The target is a glutaredoxin domain-containing protein from Pentapetalae.

Its sequence is: MERISEMVSDNPVVIFSKSSCWVSHSIKSLLYGLGANLTVYDLDLITGGYEIEQALRPLGHSPTVPAVFIGGDFAGGAKEIVTLHVNGSLISKL

Our starting nanobody is: QVQLVESGGGLVQAGGSLRLSCAASGSTSSIVGWGWYRQAPGKQRELVAAIVLSGETLYADSVKGRFTLSRDNAKNTVYLQMNSLKPEDTAVYYCNVAAADHYWGQGTQVTVSS

Predicted structure:
């Protein structure tokens, strides 16, 4: 969690994803389309990505990626982000 | 709620082509991405192709250069053009959409004879 806190604290919107995961690509596309200043960490491409993935599991979302942080706070996985978008709440958090 | 209707499956000889369609209805404004999966008997379901809101496409390595995924936004429909078909492509093909939940079609059988 300490590494994740560092990664999300300096960036307005952070997504932990995998380059091989199409759902992650879908969520990135949504956030970019809403104008988010998005920082992407592809866990399959970075050093220590497996350890980060394990640290994300206790947040309770499924699947573990994508995982989105807004303003340093966990906003959710794919289901939660799309739910915020559909109910009109996502753009106001960005 | 999103409903998916798949069509276009069938029997084709190796080297032939098929075009699968997946039409979505219902709460389609919530869709953030479209995918095609396939499952052969005794095998795990695998991603074949996906397309996201930007139009970016992703393909399994086994189908790159042979399959093309496209989207018609006016019809809320995606198409999977399958060319140079091989017996190994024989499977049930499932349409999937990512929205607030994942929604799945009933599947359409594709059989490639040698």
């Amino acid at each position: 969690m300490e590494r994740i806190s560092e990664m999300v604290s300096d960036n307005p919107v952070v997504i932990f994803s995998k380059s091989s995961c199409w759902v992650s690509h879908s969520i990135k596309s949504l956030l970019y389309g809403l104008g988010a200043n998005l920082t992407v960490y592809d866990l399959d491409l970075i050093t220590g990505g497996y350890e980060i993935e394990q640290a994300l599991r206790p947040l309770g979302h499924s699947p573990t990626v994508p995982a989105v942080f807004i303003g340093g706070d966990f906003a959710g996985g794919a289901k939660e982000i799309v739910t915020l978008h559909v109910n009109g709440s996502l753009i106001s958090k960005l | 709620q999103v409903q998916l209707v798949e069509s276009g499956g069938g029997l084709v000889q190796a080297g032939g082509s098929l075009r699968l369609s997946c039409a979505a209805s219902g709460s389609t404004s919530s869709i953030v991405g479209w995918g095609w999966y396939r499952q052969a008997p005794g095998k795990q379901r695998e991603l074949v192709a996906a397309i996201v809101l930007s139009g970016e496409t992703l393909y399994a390595d086994s189908v790159k250069g042979r399959f093309t995924l496209s989207r018609d936004n006016a019809k809320n429909t995606v198409y999977l053009q399958m060319n140079s078909l091989k017996p190994e492509d024989t499977a049930v093909y499932y349409c999937n959409v990512a929205a607030a939940d994942h929604y799945w079609g009933q599947g359409t059988q594709v059989t490639v004879s040698s």

Every structure and binding effect here is computed, and none has been measured.

We begin with G33P in the nanobody's CDR1, where glycine only grazes the target's W22 and S26. This variant's predicted engagement with the target fades. It has no reliable modelled placement, but proline may restrict a backbone that needs glycine's freedom. The starting sequence remains our working design.

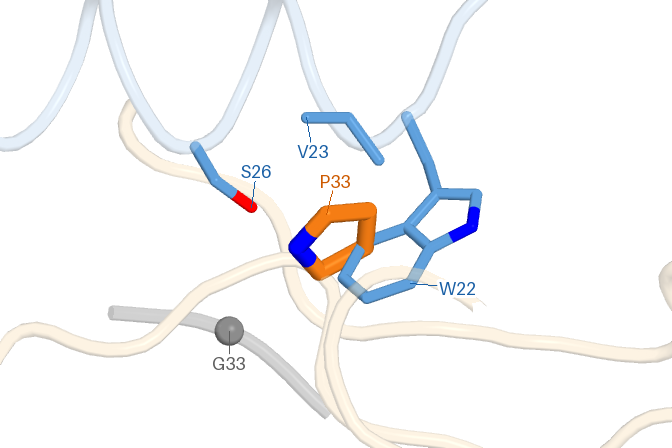
G33P is overlaid on the earlier pose, with the old residue gray, the new one orange, and target residues W22, V23 and S26 blue. In every panel, a dashed line is a polar contact in that particular model; the description keeps to bonds found in a majority of the models.

Next door, V32F replaces a valine resting against the target's V82. Placed in the working design, it shifts predicted binding unfavorably. The new contacts are uncertain, though the ring may simply be too bulky.

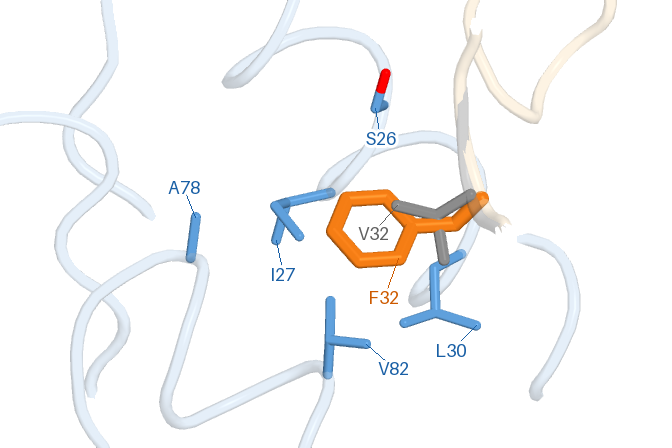
V32F is overlaid on the earlier pose near target residues S26, I27, L30, A78 and V82.

In CDR2, L53G changes a leucine that packs against the target's L30. With L53G, the binder is expected to bind less tightly. No dependable pose emerges, but removing the side chain presumably costs that hydrophobic contact.

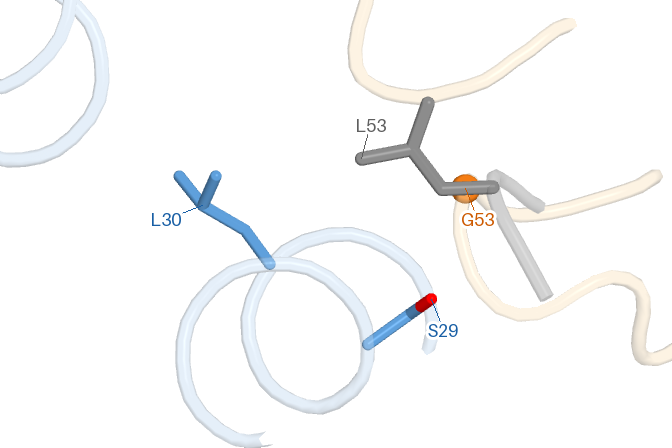
L53G appears on the earlier pose beside target residues S29 and L30.

G33D returns us to the glycine near the target's W22 and S26. Engagement likely fades here too, and the complex is poorly defined. Since proline and aspartate both lose ground, there may be little room for any side chain.

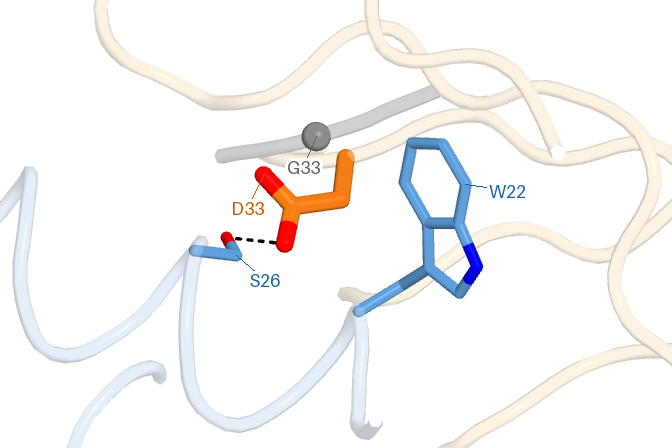
G33D is shown with target residues W22 and S26.

G35E alters another CDR1 glycine, one that brushes the target's W22. The substitution moves computed binding in an unfavorable direction. Without a trustworthy pose, we can only suspect that a long, charged side chain fits poorly beside that ring.

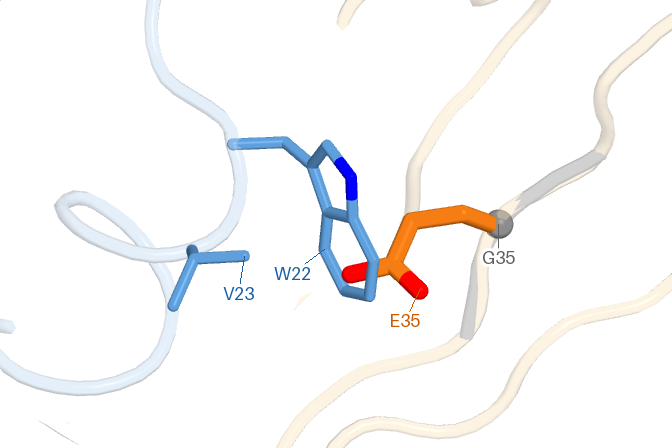
G35E is laid onto the earlier pose by target residues W22 and V23.

Now consider S54G, at a CDR2 serine with a backbone hydrogen bond to the target's S29. We expect this design to bind less tightly. Its placement is unresolved. Glycine can make the same bond, so the cost may be a floppier loop.

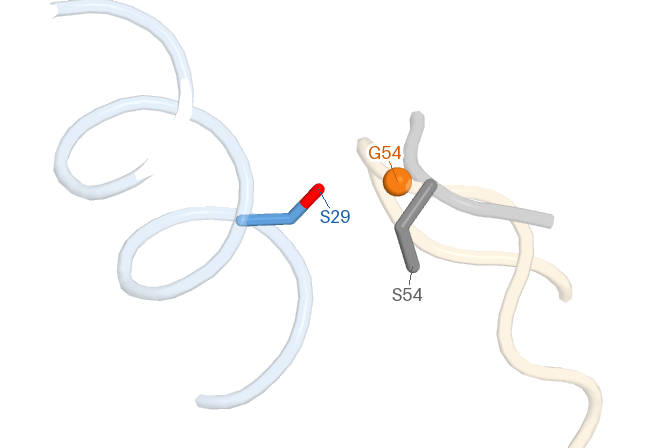
S54G is superimposed on the earlier pose beside target residue S29.

V52Q changes the CDR2 valine nestled against the target's helix at H25, S26 and S29. The variant's engagement likely weakens. We cannot assign its contacts, but a longer, polar side chain may not suit that seat.

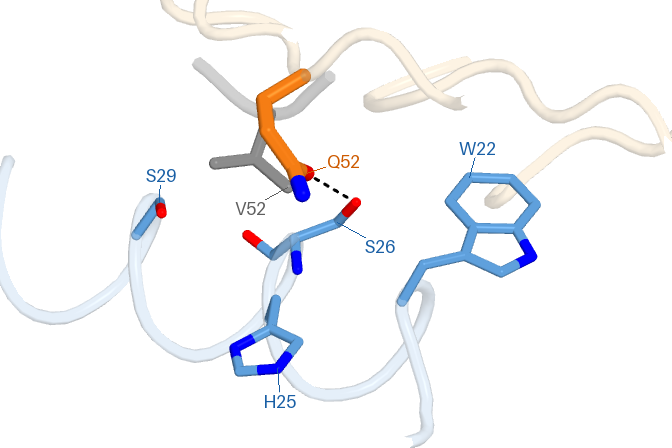
V52Q is shown among target residues W22, H25, S26 and S29.

V52L+L58Y+A100N changes that same valine, a CDR2 leucine lying against the target's W22 and H25, and a CDR3 alanine skimming the target's K79, V82 and T83. Before taking that combination, though, we have a substitution of the alanine alone, A100P. In the working design, A100P shifts predicted binding for the worse. The model settles on no clear arrangement, and proline may bend the loop awkwardly.

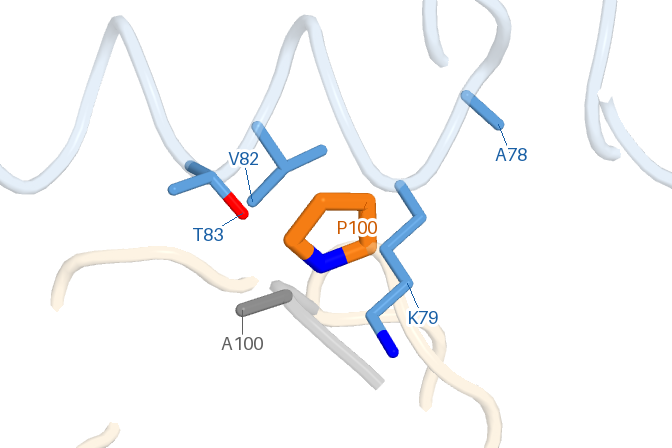
A100P is laid onto the earlier pose near target residues A78, K79, V82 and T83.

With V52L+L58Y+A100N, which alters those CDR2 packing residues along with the lightly engaged alanine, the binder is expected to hold less tightly. The pose is uncertain, and we cannot blame any one substitution. We are still working from the starting sequence.

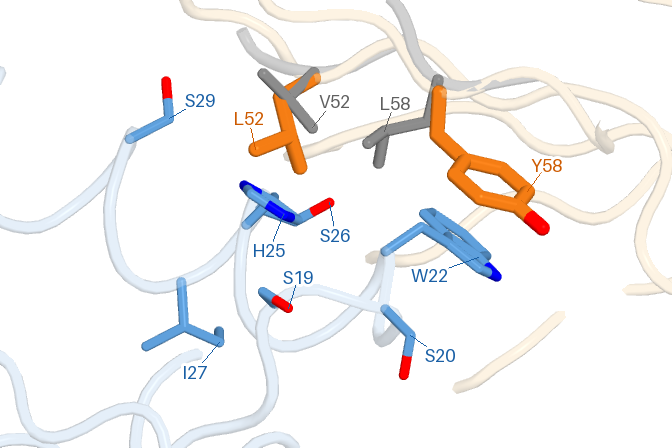
V52L+L58Y is overlaid on the earlier pose with target residues S19, S20, W22, H25, S26, I27 and S29.

H102F replaces a CDR3 histidine that just reaches the target's V23. This variant's engagement likely intensifies. The phenylalanine packs against the target's V23, P63 and K79, suggesting that a nonpolar ring better suits valine, proline and the hydrocarbon stem of lysine. We carry H102F forward.

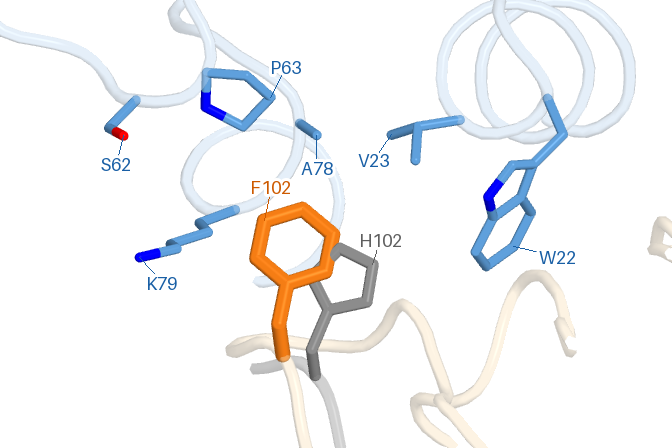
H102F is shown with target residues W22, V23, S62, P63, A78 and K79.

Back in CDR1, S30N changes a serine in glancing contact with the target's V82 and V86. Added to the working design, it shifts modelled binding unfavorably. There is no reliable pose to explain why, and we keep the serine.

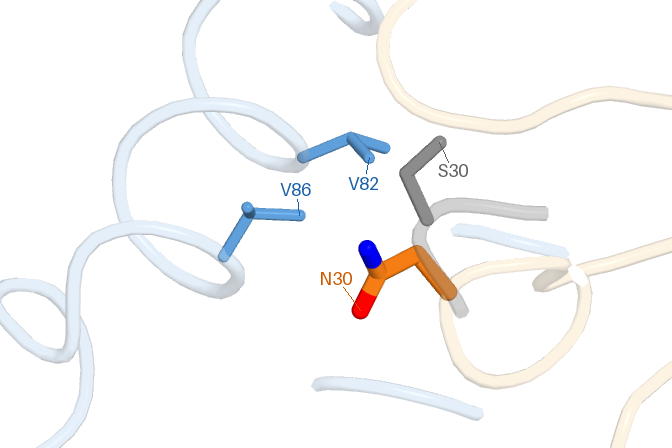
S30N appears beside target residues V82 and V86.

S54G+A98L+A100E involves the serine bonded to the target's S29, a CDR3 alanine against the target's W22, and the alanine near the target's K79, V82 and T83. With these substitutions, the binder is expected to bind far more tightly, and all three enter the working design.

The binder's L98 now reaches the target's W22, I27, A78 and V82, while its G54 keeps the backbone bond and its E100 stays peripheral. Elsewhere, the binder's V32 gains packing with the target's L30, and the binder's E56 both hydrogen-bonds to and leans on the target's H25. Leucine filling a hydrophobic hollow is a plausible explanation, though no design isolates it.

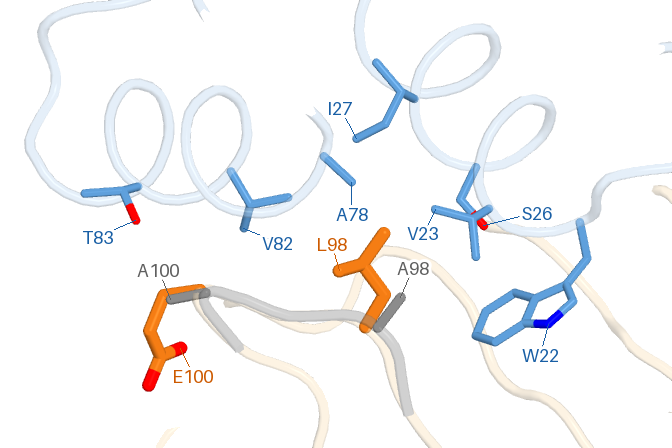
A98L+A100E is shown with target residues W22, V23, S26, I27, A78, V82 and T83.

G54S puts serine back where glycine holds the backbone bond to the target's S29. Engagement likely strengthens, so we keep the serine. The bond persists and the binder's E56 stops packing against the target's H25, so the contacts don't explain the gain. Serine does beat glycine in both direct comparisons, perhaps by steadying the loop.

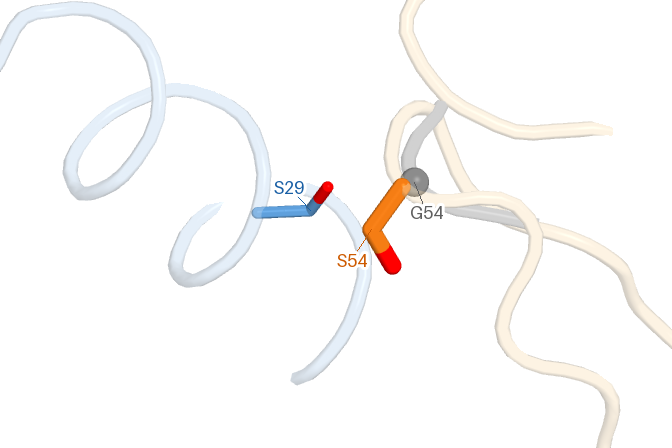
G54S appears next to target residue S29.

D101Y replaces the CDR3 aspartate that packs against the target's K79 and forms a salt bridge with it. In the working design, it shifts predicted binding sharply for the worse. Tyrosine hardly meets the lysine, and packing is lost between binder L58 and target S20, and between binder L98 and target V82. The missing charge pair probably matters, and aspartate stays.

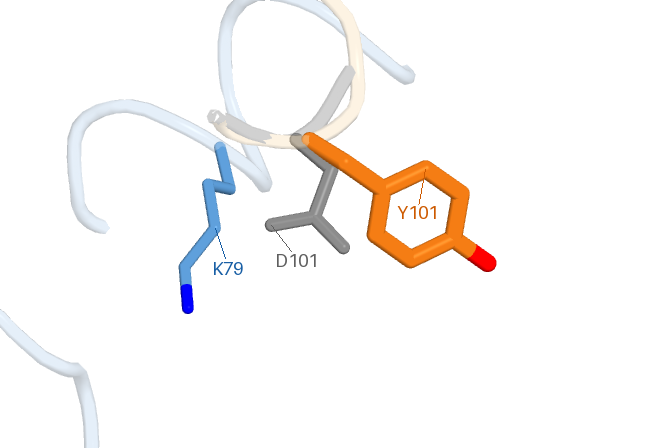
D101Y is shown with target residue K79.

Next is W34M+L98I+F102Y. The CDR1 tryptophan only brushes the target's W22, the leucine contacts the target's W22, I27, A78 and V82, and the phenylalanine now touches the target's W22, V23, P63 and K79. With this combination, the binder is expected to bind far less tightly, and we set it aside.

Methionine remains marginal. Isoleucine reaches only the target's W22 and V23, and tyrosine only its P63 and K79. The binder's E56, L58 and N96 also lose contacts with the target's H25, S20 and W22, respectively. Isoleucine's earlier branching or tyrosine's hydroxyl may disturb the fit, but we cannot separate the three effects.

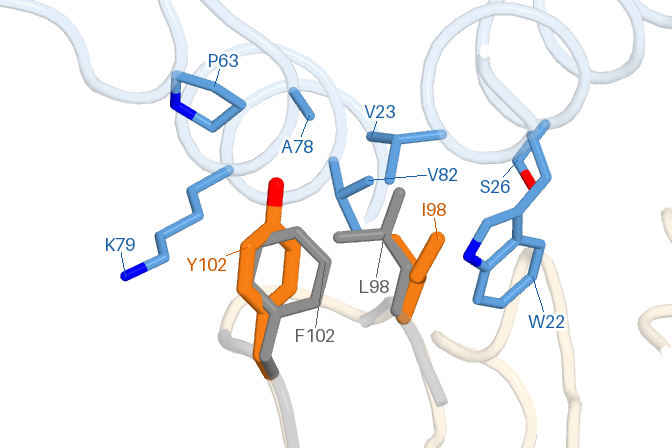
L98I+F102Y is shown with target residues W22, V23, S26, P63, A78, K79 and V82.

D101F again replaces the aspartate paired with the target's K79. This variant's predicted engagement fades steeply. Phenylalanine merely grazes the lysine. The binder's L58 trades the target's S20 for W22, and the binder's L98 loses the target's V82. Both aromatic substitutions remove the salt bridge, which suggests that the charge is valuable.

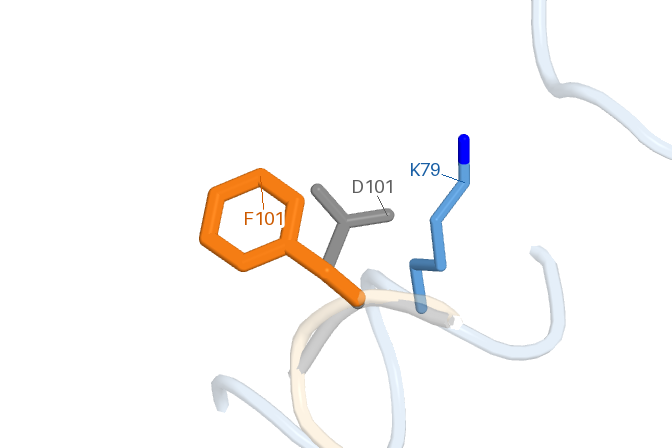
D101F appears beside target residue K79.

The best design overall is therefore A98L+A100E+H102F, predicted to bind far better than the start, with a confidently modelled interface.

Its sequence is: QVQLVESGGGLVQAGGSLRLSCAASGSTSSIVGWGWYRQAPGKQRELVAAIVLSGETLYADSVKGRFTLSRDNAKNTVYLQMNSLKPEDTAVYYCNVLAEDFYWGQGTQVTVSS

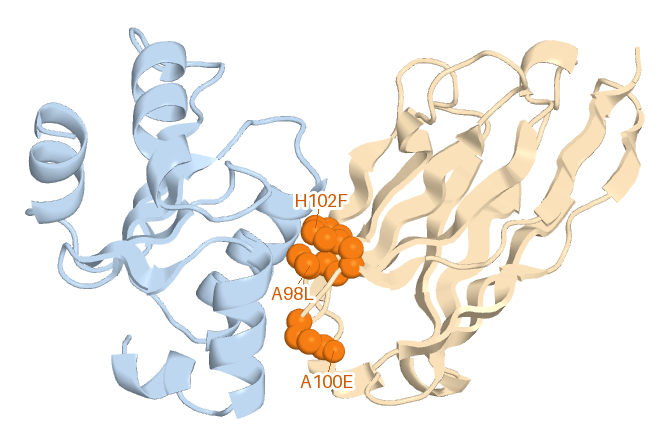
The whole final complex shows the target in pale blue and the binder in pale orange, with side chains that differ from the start as orange spheres.

So what does this target want? The predictions favor closely fitted hydrophobic packing around its W22 and the neighboring helical surface. The binder surrounds that tryptophan with Y37, which adds a hydrogen bond, and with L47, A50, N96, L98 and F102. Phenylalanine at 102 is supported by a single substitution, while the case for leucine at 98 rests on combinations.

Around this core, the predictions favor the binder's compact valines at 32 and 52, leucine at 53, serine at 54, and an acidic side chain at 101 facing the target's K79. The binder's E56 and L58 cover the target's H25. The predictions argue against proline or aspartate at 33, glutamate at 35, asparagine at 30, proline at 100, and especially against trading the salt bridge at 101 for an aromatic ring.